Side-chain substitutions in a minibinder for Dirigent protein 23

The target is Dirigent protein 23 from Arabidopsis thaliana.

Target sequence: SRLHSWANRLEETGKDKVTNLQFYFHDTLSGKNPTAVKVAQGTDTEKSPTLFGAVFMVDDALTETADPKSKLVGRAQGLYGSSCKEEVGLIMAMSFCFEDGPYKDSTISMIGKNSAMNPIREMPIVGGTGMFRMARGYAIARTNWFDPKTGDAIVGYNVTIMH

Starting binder sequence: MLTPEEMLKITKKGKATLEEAISFKKQLKEIFEDLGKKGIKVTKDEFYLYYEILFYLGQAFYNNHGINVTSEIKELFKMLKKIVN

Co-folded model of the target and the binder:
Amino acid sequence: SRLHSWANRLEETGKDKVTNLQFYFHDTLSGKNPTAVKVAQGTDTEKSPTLFGAVFMVDDALTETADPKSKLVGRAQGLYGSSCKEEVGLIMAMSFCFEDGPYKDSTISMIGKNSAMNPIREMPIVGGTGMFRMARGYAIARTNWFDPKTGDAIVGYNVTIMH
Amino acid sequence: MLTPEEMLKITKKGKATLEEAISFKKQLKEIFEDLGKKGIKVTKDEFYLYYEILFYLGQAFYNNHGINVTSEIKELFKMLKKIVN
């Protein structure tokens, strides 16, 4: 029965699925049509070798392979900031929004530290929408290509989700 | 003795041998220590060249040889940071 007109306790369904997703994240800061733009920085950010304090807003393509012309499976939309003084490390706050396949119109949310200088990085999946409602999981990132002068990168993601 | 540009070319291909990777790591440390001792600064362009080498060197150790040298790469990056203009 209902506890209140605005609150109701539901029974646990007890059924979980485990889904693995693989896609490539294309971050472009350079050129005429950047997909990531700086929206904030600190007074001394430009003098910092790690650009400490810089914050970027992103709308990055997610593709099936590292080839930027390969099938678009969704977009990564959110922000990241340079949060580390002594290394290149980013605080990521991203929605991965799927536009193709069985999970079209569903999203997953990733928030966490991206230790970008590591060959392999792990960040948590903290939730999702649609078919990924109440999801928990992790994302493994591996840089396919990186130009530190521009900041441009192609990053492979392997994401495992329980939902 | 290879130039930094030659080191980058080899590491970026993802095919550095283990002997090359170990040698490059040692040479970069010696370069940064020497510049630091002499008070010599690198230009912004040189900083990005060395950063790119360190980045792909860490990948080469891990991807090609199964060796995680991330802490050493980060220590080299700290040395590089201290010598940039």
């Amino acid at each position: 029965s209902r506890l209140h007109s605005w609150a109701n306790r539901l029974e646990e369904t007890g059924k979980d699925k485990v889904t693995n997703l693989q896609f490539y994240f294309h971050d472009t800061l350079s050129g005429k049509n950047p997909t990531a733009v700086k929206v904030a920085q600190g007074t001394d950010t430009e003098k910092s070798p790690t650009l400490f304090g810089a914050v970027f807003m992103v709308d990055d393509a997610l593709t099936e392979t590292a080839d930027p012309k390969s099938k678009l499976v969704g977009r990564a939309q959110g922000l990241y900031g340079s949060s580390c003084k002594e290394e290149v490390g980013l605080i990521m706050a991203m929605s991965f929004c799927f536009e193709d396949g069985p999970y079209k119109d569903s999203t997953i949310s990733m928030i966490g530290k991206n230790s970008a200088m590591n060959p392999i990085r792990e960040m948590p999946i903290v939730g999702g929408t649609g078919m990924f409602r109440m999801a928990r999981g992790y994302a493994i990132a591996r840089t396919n290509w990186f130009d530190p002068k521009t900041g441009d990168a192609i990053v492979g993601y392997n994401v495992t989700i329980m939902h | 003795m290879l130039t930094p540009e030659e080191m980058l070319k080899i590491t970026k291909k993802g095919k550095a041998t283990l002997e090359e990777a170990i040698s490059f790591k040692k040479q970069l440390k010696e370069i940064f220590e020497d510049l630091g001792k002499k008070g010599i600064k690198v230009t912004k362009d040189e900083f990005y060249l060395y950063y790119e080498i360190l980045f792909y060197l860490g990948q080469a150790f891990y991807n090609n040889h199964g060796i995680n040298v991330t802490s050493e790469i980060k220590e080299l990056f700290k040395m590089l940071k201290k010598i940039v203009n």

However plausible they look, all the structures and binding effects described here are computed, and none has been measured.

What happens when the binder's glutamine 59 is changed to tyrosine? Gln59 sits on helix 3 and hydrogen bonds to the backbone of the target's Thr143. The substitution is predicted to weaken binding. Tyrosine keeps that bond, adds others to the target's Pro119 backbone, Arg121 and Thr143, and rests against Pro119 and Thr143. These added contacts do not explain the loss, and the starting design remains the running best.

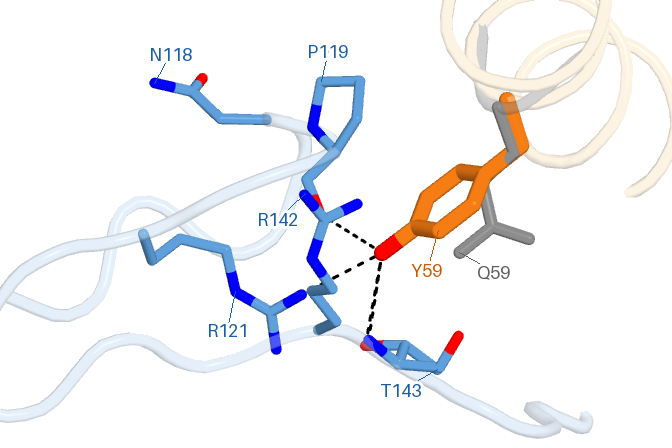
Glutamine 59 to tyrosine, with the old side chain in gray, the new one in orange, and target residues including Pro119, Arg121 and Thr143 in blue. Throughout, dashed lines are the polar contacts of just the one model drawn; the discussion ignores those that don't recur across predictions.

Does changing aspartate 45 to glutamate matter? On binder helix 3, Asp45 forms a salt bridge with the target's Lys149. The variant scores about level with the running best and is not kept. Glutamate makes the same salt bridge, which suggests that this charge pair can absorb an extra carbon in the side chain.

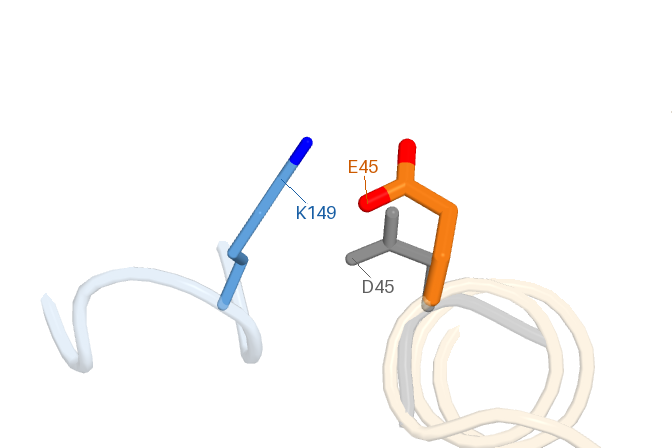
Aspartate 45 to glutamate, beside the target's Lys149.

What about lysine 44 to histidine, aspartate 45 to tryptophan and lysine 81 to histidine together? The binder's Lys44 only grazes the target's Glu46, and Asp45 pairs with Lys149. On helix 4, Lys81 lies against the target's Pro49 and forms a salt bridge with Glu86. The combination is computed to be strongly unfavorable. His44 makes no lasting contact, Trp45 leans on Lys149, and His81 retains only Pro49. Losing both salt bridges may contribute, but the trial cannot separate the substitutions.

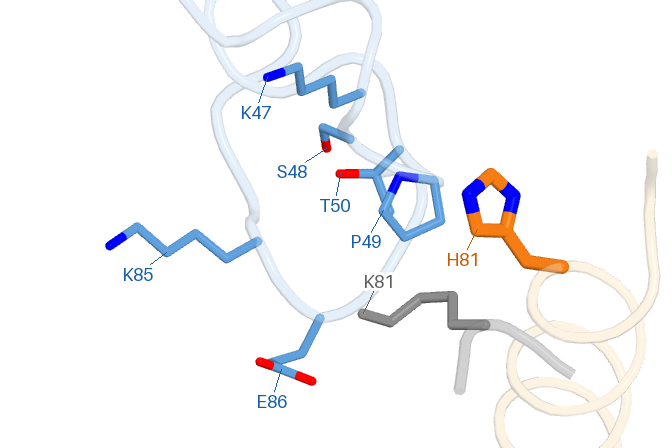
Lysine 81 to histidine, with target residues including Pro49, Thr50 and Glu86.

How does the binder respond to tyrosine 56 to leucine, tyrosine 62 to phenylalanine and lysine 81 to aspartate? On helix 3, Tyr56 hydrogen bonds to the backbone of the target's Phe146, and Tyr62 covers the target's Pro119 and Ile120. Lys81 pairs with Glu86. This variant scores far below the running best. It cannot be reliably placed on the target, so any explanation rests on chemistry alone: leucine cannot make tyrosine's hydrogen bond, and aspartate could repel Glu86.

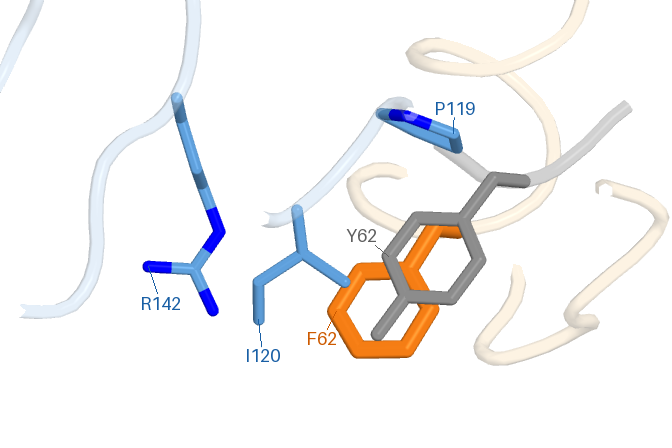
Tyrosine 62 to phenylalanine, near the target's Pro119, Ile120 and Arg142.

What does tyrosine 56 to threonine do on its own? This replaces the binder side chain that reaches the backbone of the target's Phe146. The calculation disfavors it. Thr56 has no steady partner, and the binder's Asp45 also loses its salt bridge. Threonine still has a hydroxyl group, but it is probably too short to span the gap.

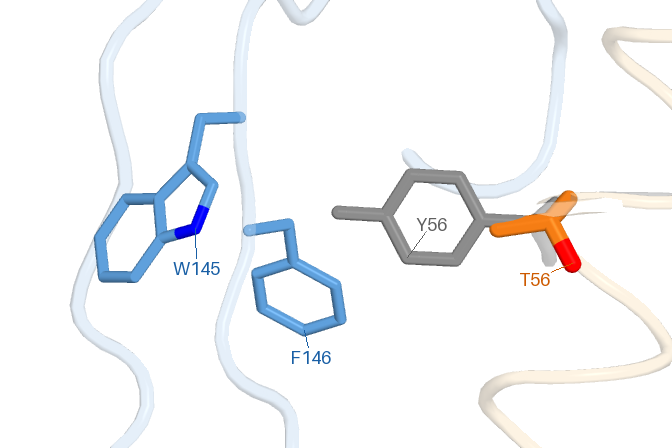
Tyrosine 56 to threonine, with the target's Trp145 and Phe146.

What follows from lysine 44 to alanine, lysine 74 to histidine and lysine 81 to glycine? Lys74, on binder helix 4, forms a salt bridge with the target's Glu87, touches Met117 and hydrogen bonds to Asn118. The other lysines lie by the target's Glu46 and Glu86. The set is predicted to weaken binding greatly, and no dependable bound arrangement emerges. Removing three positive charges near acidic residues is a possible cause, though no single substitution can be blamed.

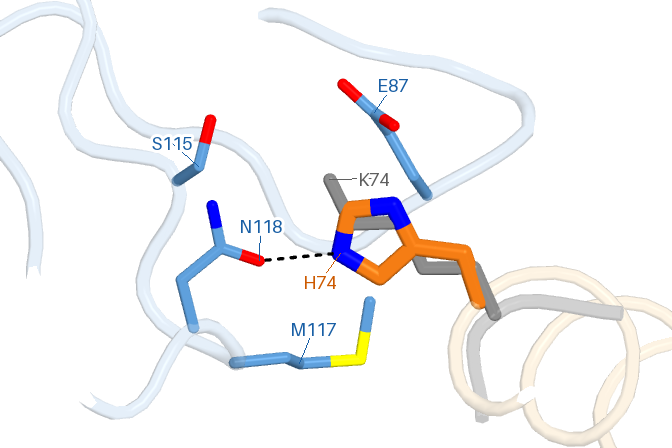
Lysine 74 to histidine, with the target's Glu87, Ser115, Met117 and Asn118.

How do phenylalanine 47 to tryptophan, tyrosine 48 to methionine and glutamine 59 to serine fare? These helix 3 residues meet the target at Pro49, at Pro148 and Lys149, and at the Thr143 backbone, respectively. The calculation strongly disfavors the trio. The binder's modelled position is too uncertain for its contacts to be read. Reshaping two aromatic side chains while shortening a polar one may disturb the fit along the helix.

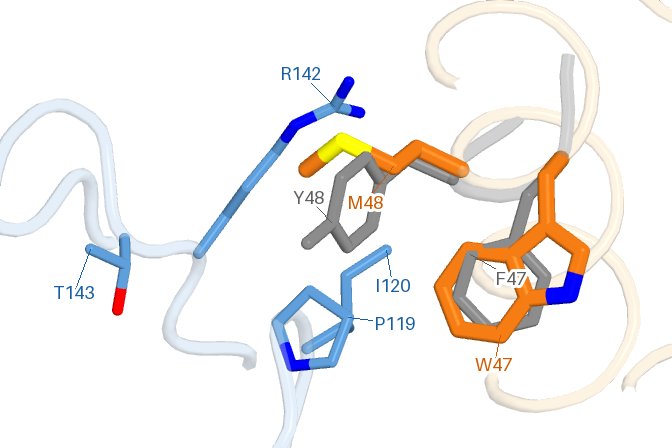
Tyrosine 48 to methionine and phenylalanine 47 to tryptophan, with the old binder overlaid on the new pose and the target's Pro119, Ile120, Arg142 and Thr143 drawn.

What if lysine 12 to isoleucine accompanies tyrosine 56 to phenylalanine? Lys12, on binder helix 1, just brushes the target's Trp145, while Tyr56 bonds to the Phe146 backbone. The pair scores far below the running best, which is still the starting design. Ile12 has no stable contact, Phe56 only skims Phe146, and the binder's Asp45 loses its salt bridge despite some new contacts elsewhere. Together with the threonine result, this suggests that tyrosine's hydrogen bond matters, although position 12 may share responsibility.

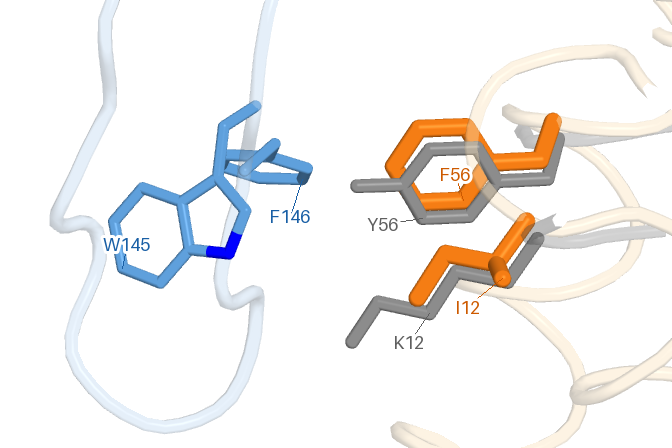
Tyrosine 56 to phenylalanine and lysine 12 to isoleucine, near the target's Trp145 and Phe146.

What is the effect of aspartate 45 to tryptophan alone? Asp45 supplies the negative charge opposite the target's Lys149. The substitution is computed to be unfavorable, though less so than the earlier combination containing it. Tryptophan lies against Lys149 but cannot form a salt bridge. Since glutamate is tolerated here, charge seems more useful than bulk.

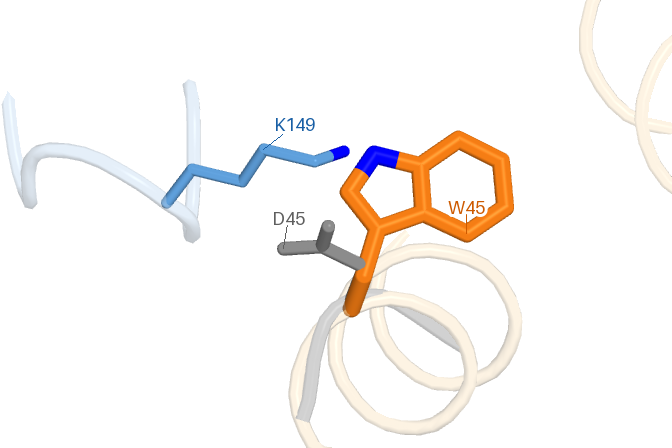
Aspartate 45 to tryptophan, beside the target's Lys149.

And what of lysine 81 to alanine? The binder's Lys81 touches the target's Pro49 and pairs with Glu86. This substitution is predicted to strengthen binding, and the variant becomes the running best. Ala81 still touches Pro49, while the binder's Lys78, about one helical turn away, takes over the salt bridge. A small residue may fit more comfortably here when a neighbor supplies the charge. The earlier variant with glycine here also lacks Lys44 and Lys74, so it is no clean test of that idea.

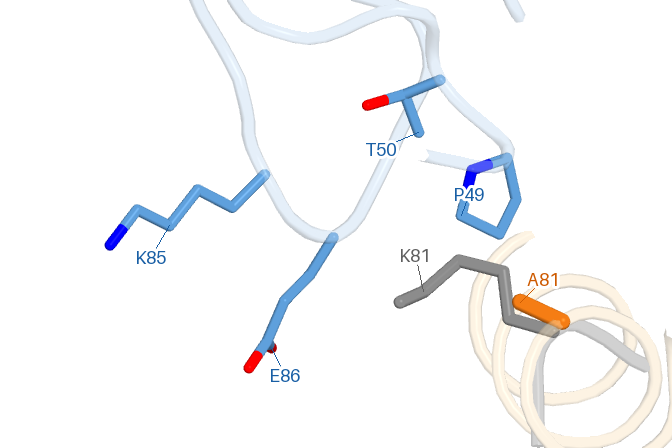
Lysine 81 to alanine, with the target's Pro49, Thr50, Lys85 and Glu86.

With Ala81 in place, what do threonine 70 to aspartate and lysine 78 to arginine do? On helix 4, Thr70 rests against the target's Asn118, and Lys78 pairs with Glu86. The variant scores slightly above the running best, and both substitutions carry forward. Each new residue touches the same partner as its predecessor. The binder's Tyr51 and Phe55 now reach the target's Met117 and its Val84 reaches Pro49, while Lys74 lets go of Met117 and Asn118. The small gain may come from this shift in packing, but neither substitution can claim it alone.

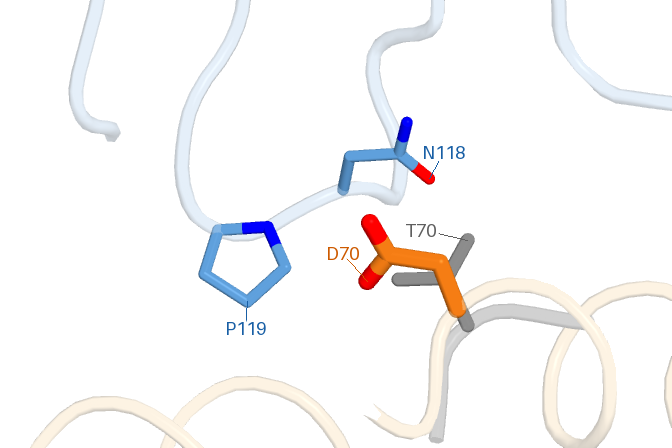
Threonine 70 to aspartate, near the target's Asn118 and Pro119.

Does aspartate 70 to asparagine make a difference? Asp70 lies against the target's Asn118, and the swap removes its charge while preserving its shape. Predicted binding is essentially unchanged, so Asp70 stays. Asparagine makes the same contact, suggesting that a negative charge is not essential here.

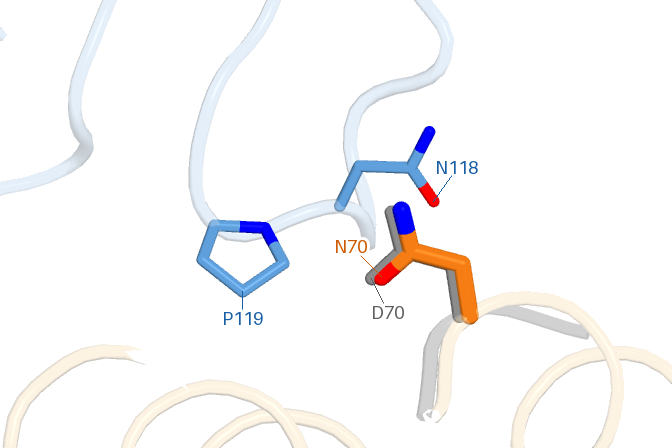
Aspartate 70 to asparagine, near the target's Asn118 and Pro119.

What comes of glutamate 52 to glycine, tyrosine 56 to tryptophan and glycine 58 to asparagine? Along binder helix 3, Glu52 touches the target's Pro148, Tyr56 bonds to Phe146, and Gly58 scarcely reaches Pro119. The calculation finds little difference, and the running best stands. Gly52 gives up most of the Pro148 contact, and Asp45 loses its salt bridge. Meanwhile, Trp56 settles against the target's Trp145, and Asn58 bonds to the Met117 backbone and touches Pro119. Gains and losses may be cancelling.

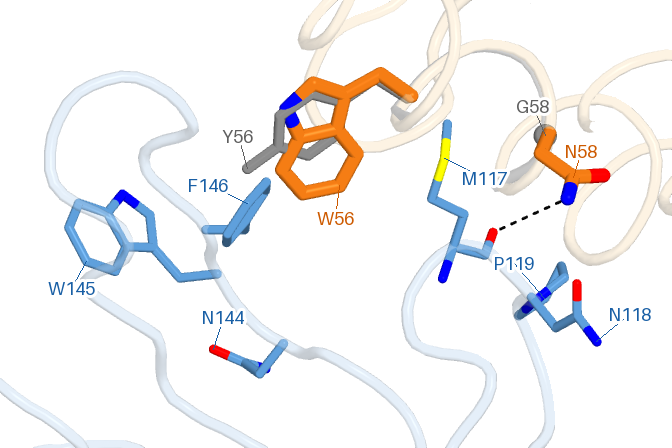
Tyrosine 56 to tryptophan and glycine 58 to asparagine, with target residues including Met117, Pro119, Trp145 and Phe146.

What if tyrosine 56 to tryptophan and glycine 58 to asparagine come with alanine 21 to leucine instead? Ala21 is on binder helix 2 and has no regular contact with the target. This set also scores about level with the running best and is set aside. Leu21 stays off the interface, Trp56 only grazes the target's Asn144 and Phe146, and Asn58 repeats its contacts. Its new backbone bond might offset the one lost at position 56, but neither trial isolates that trade.

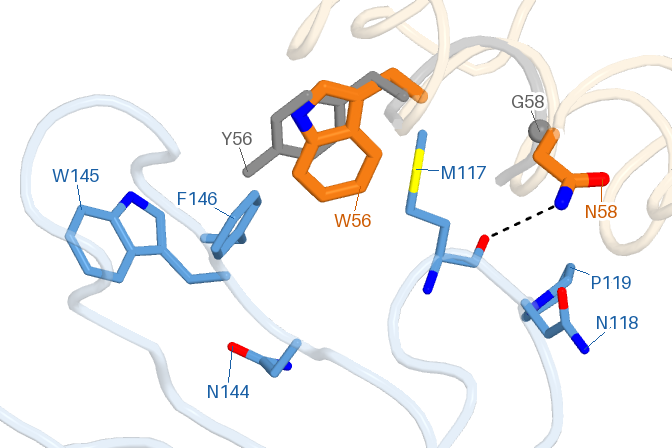
Glycine 58 to asparagine and tyrosine 56 to tryptophan, with target residues including Met117, Pro119, Asn144 and Phe146.

How does glycine 58 to asparagine fare alongside alanine 81 to glycine and valine 84 to leucine? Gly58 hardly meets the target's Pro119, while Ala81 and Val84, the latter in the loop after helix 4, both touch the target's Pro49. The combination is computed to be favorable and becomes the running best. Asn58 again bonds to the Met117 backbone and rests on Pro119, this time with Tyr56 retained. Gly81 largely withdraws from Pro49, but Leu84 holds that contact and the binder's Phe77 joins it. Gln59 also gains contact with Pro119. The benefit could come from the added hydrogen bond, the rearranged packing or both.

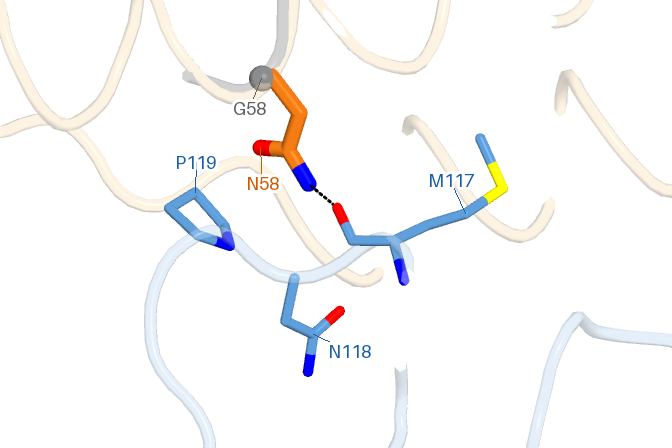
Glycine 58 to asparagine, with the target's Met117, Asn118 and Pro119.

What happens with glutamate 52 to valine and glutamine 59 to leucine? In the running best, these polar helix 3 residues rest on the target's Pro148 and Pro119, respectively. The pair is predicted to weaken binding sharply and is not kept. There is no trustworthy model of the complex to show why. Valine's branched side chain is less suited to a helix, and leucine lacks glutamine's hydrogen-bonding amide, so either could contribute.

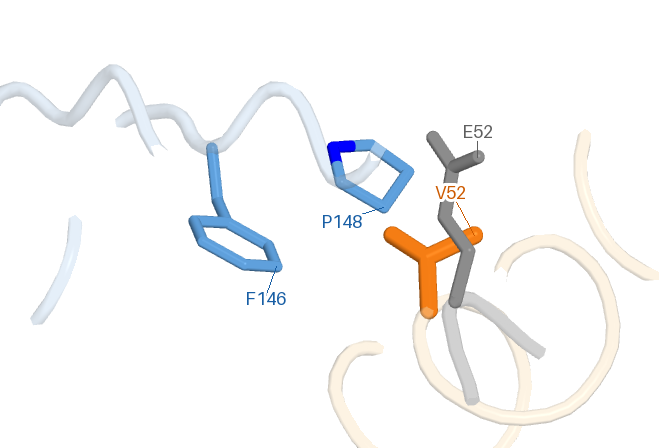
Glutamate 52 to valine, near the target's Phe146 and Pro148.

The best design in the series carries glycine 58 to asparagine, threonine 70 to aspartate, lysine 78 to arginine, lysine 81 to glycine and valine 84 to leucine. It scores far above the starting design, and its interface is predicted with confidence.

Final binder sequence: MLTPEEMLKITKKGKATLEEAISFKKQLKEIFEDLGKKGIKVTKDEFYLYYEILFYLNQAFYNNHGINVDSEIKELFRMLGKILN

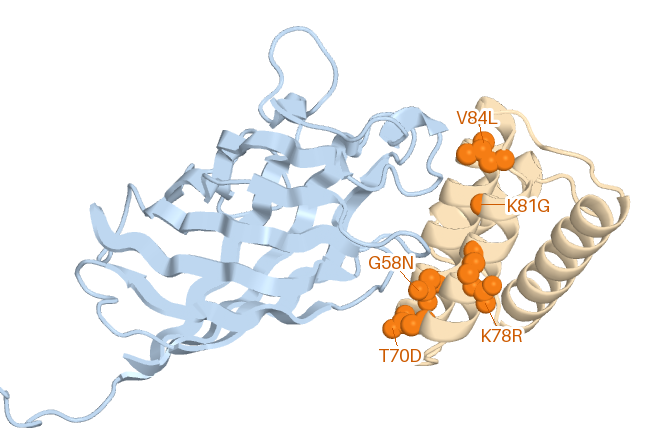
The whole final complex, with the target in pale blue, the binder in pale orange and the side chains that differ from the start as orange spheres.

Against this target, the predictions favor an aromatic face on binder helix 3. Phe47 covers the target's Pro49, Tyr48 meets Pro148 and Lys149, Tyr51 and Phe55 share Met117 and Phe146, and Tyr62 lies over Pro119 and Ile120. Among the polar contacts, they favor an acidic residue at binder position 45 for Lys149 and tyrosine at 56 for the Phe146 backbone. The best design also uses asparagine at 58 for the Met117 backbone and keeps glutamine at 59.

On helix 4 and the loop beyond it, the favored arrangement has positive side chains at 74 and 78 facing the target's Glu87 and Glu86, and hydrophobic Phe77 and Leu84 around Pro49. Position 81 is small, and 70 takes aspartate or asparagine. The predictions argue against tryptophan at 45, threonine at 56 and tyrosine at 59. Less certainly, because the evidence comes from combined substitutions, they also discourage phenylalanine or leucine at 56, removing several lysines near the target's acidic residues, and making both 52 and 59 hydrophobic.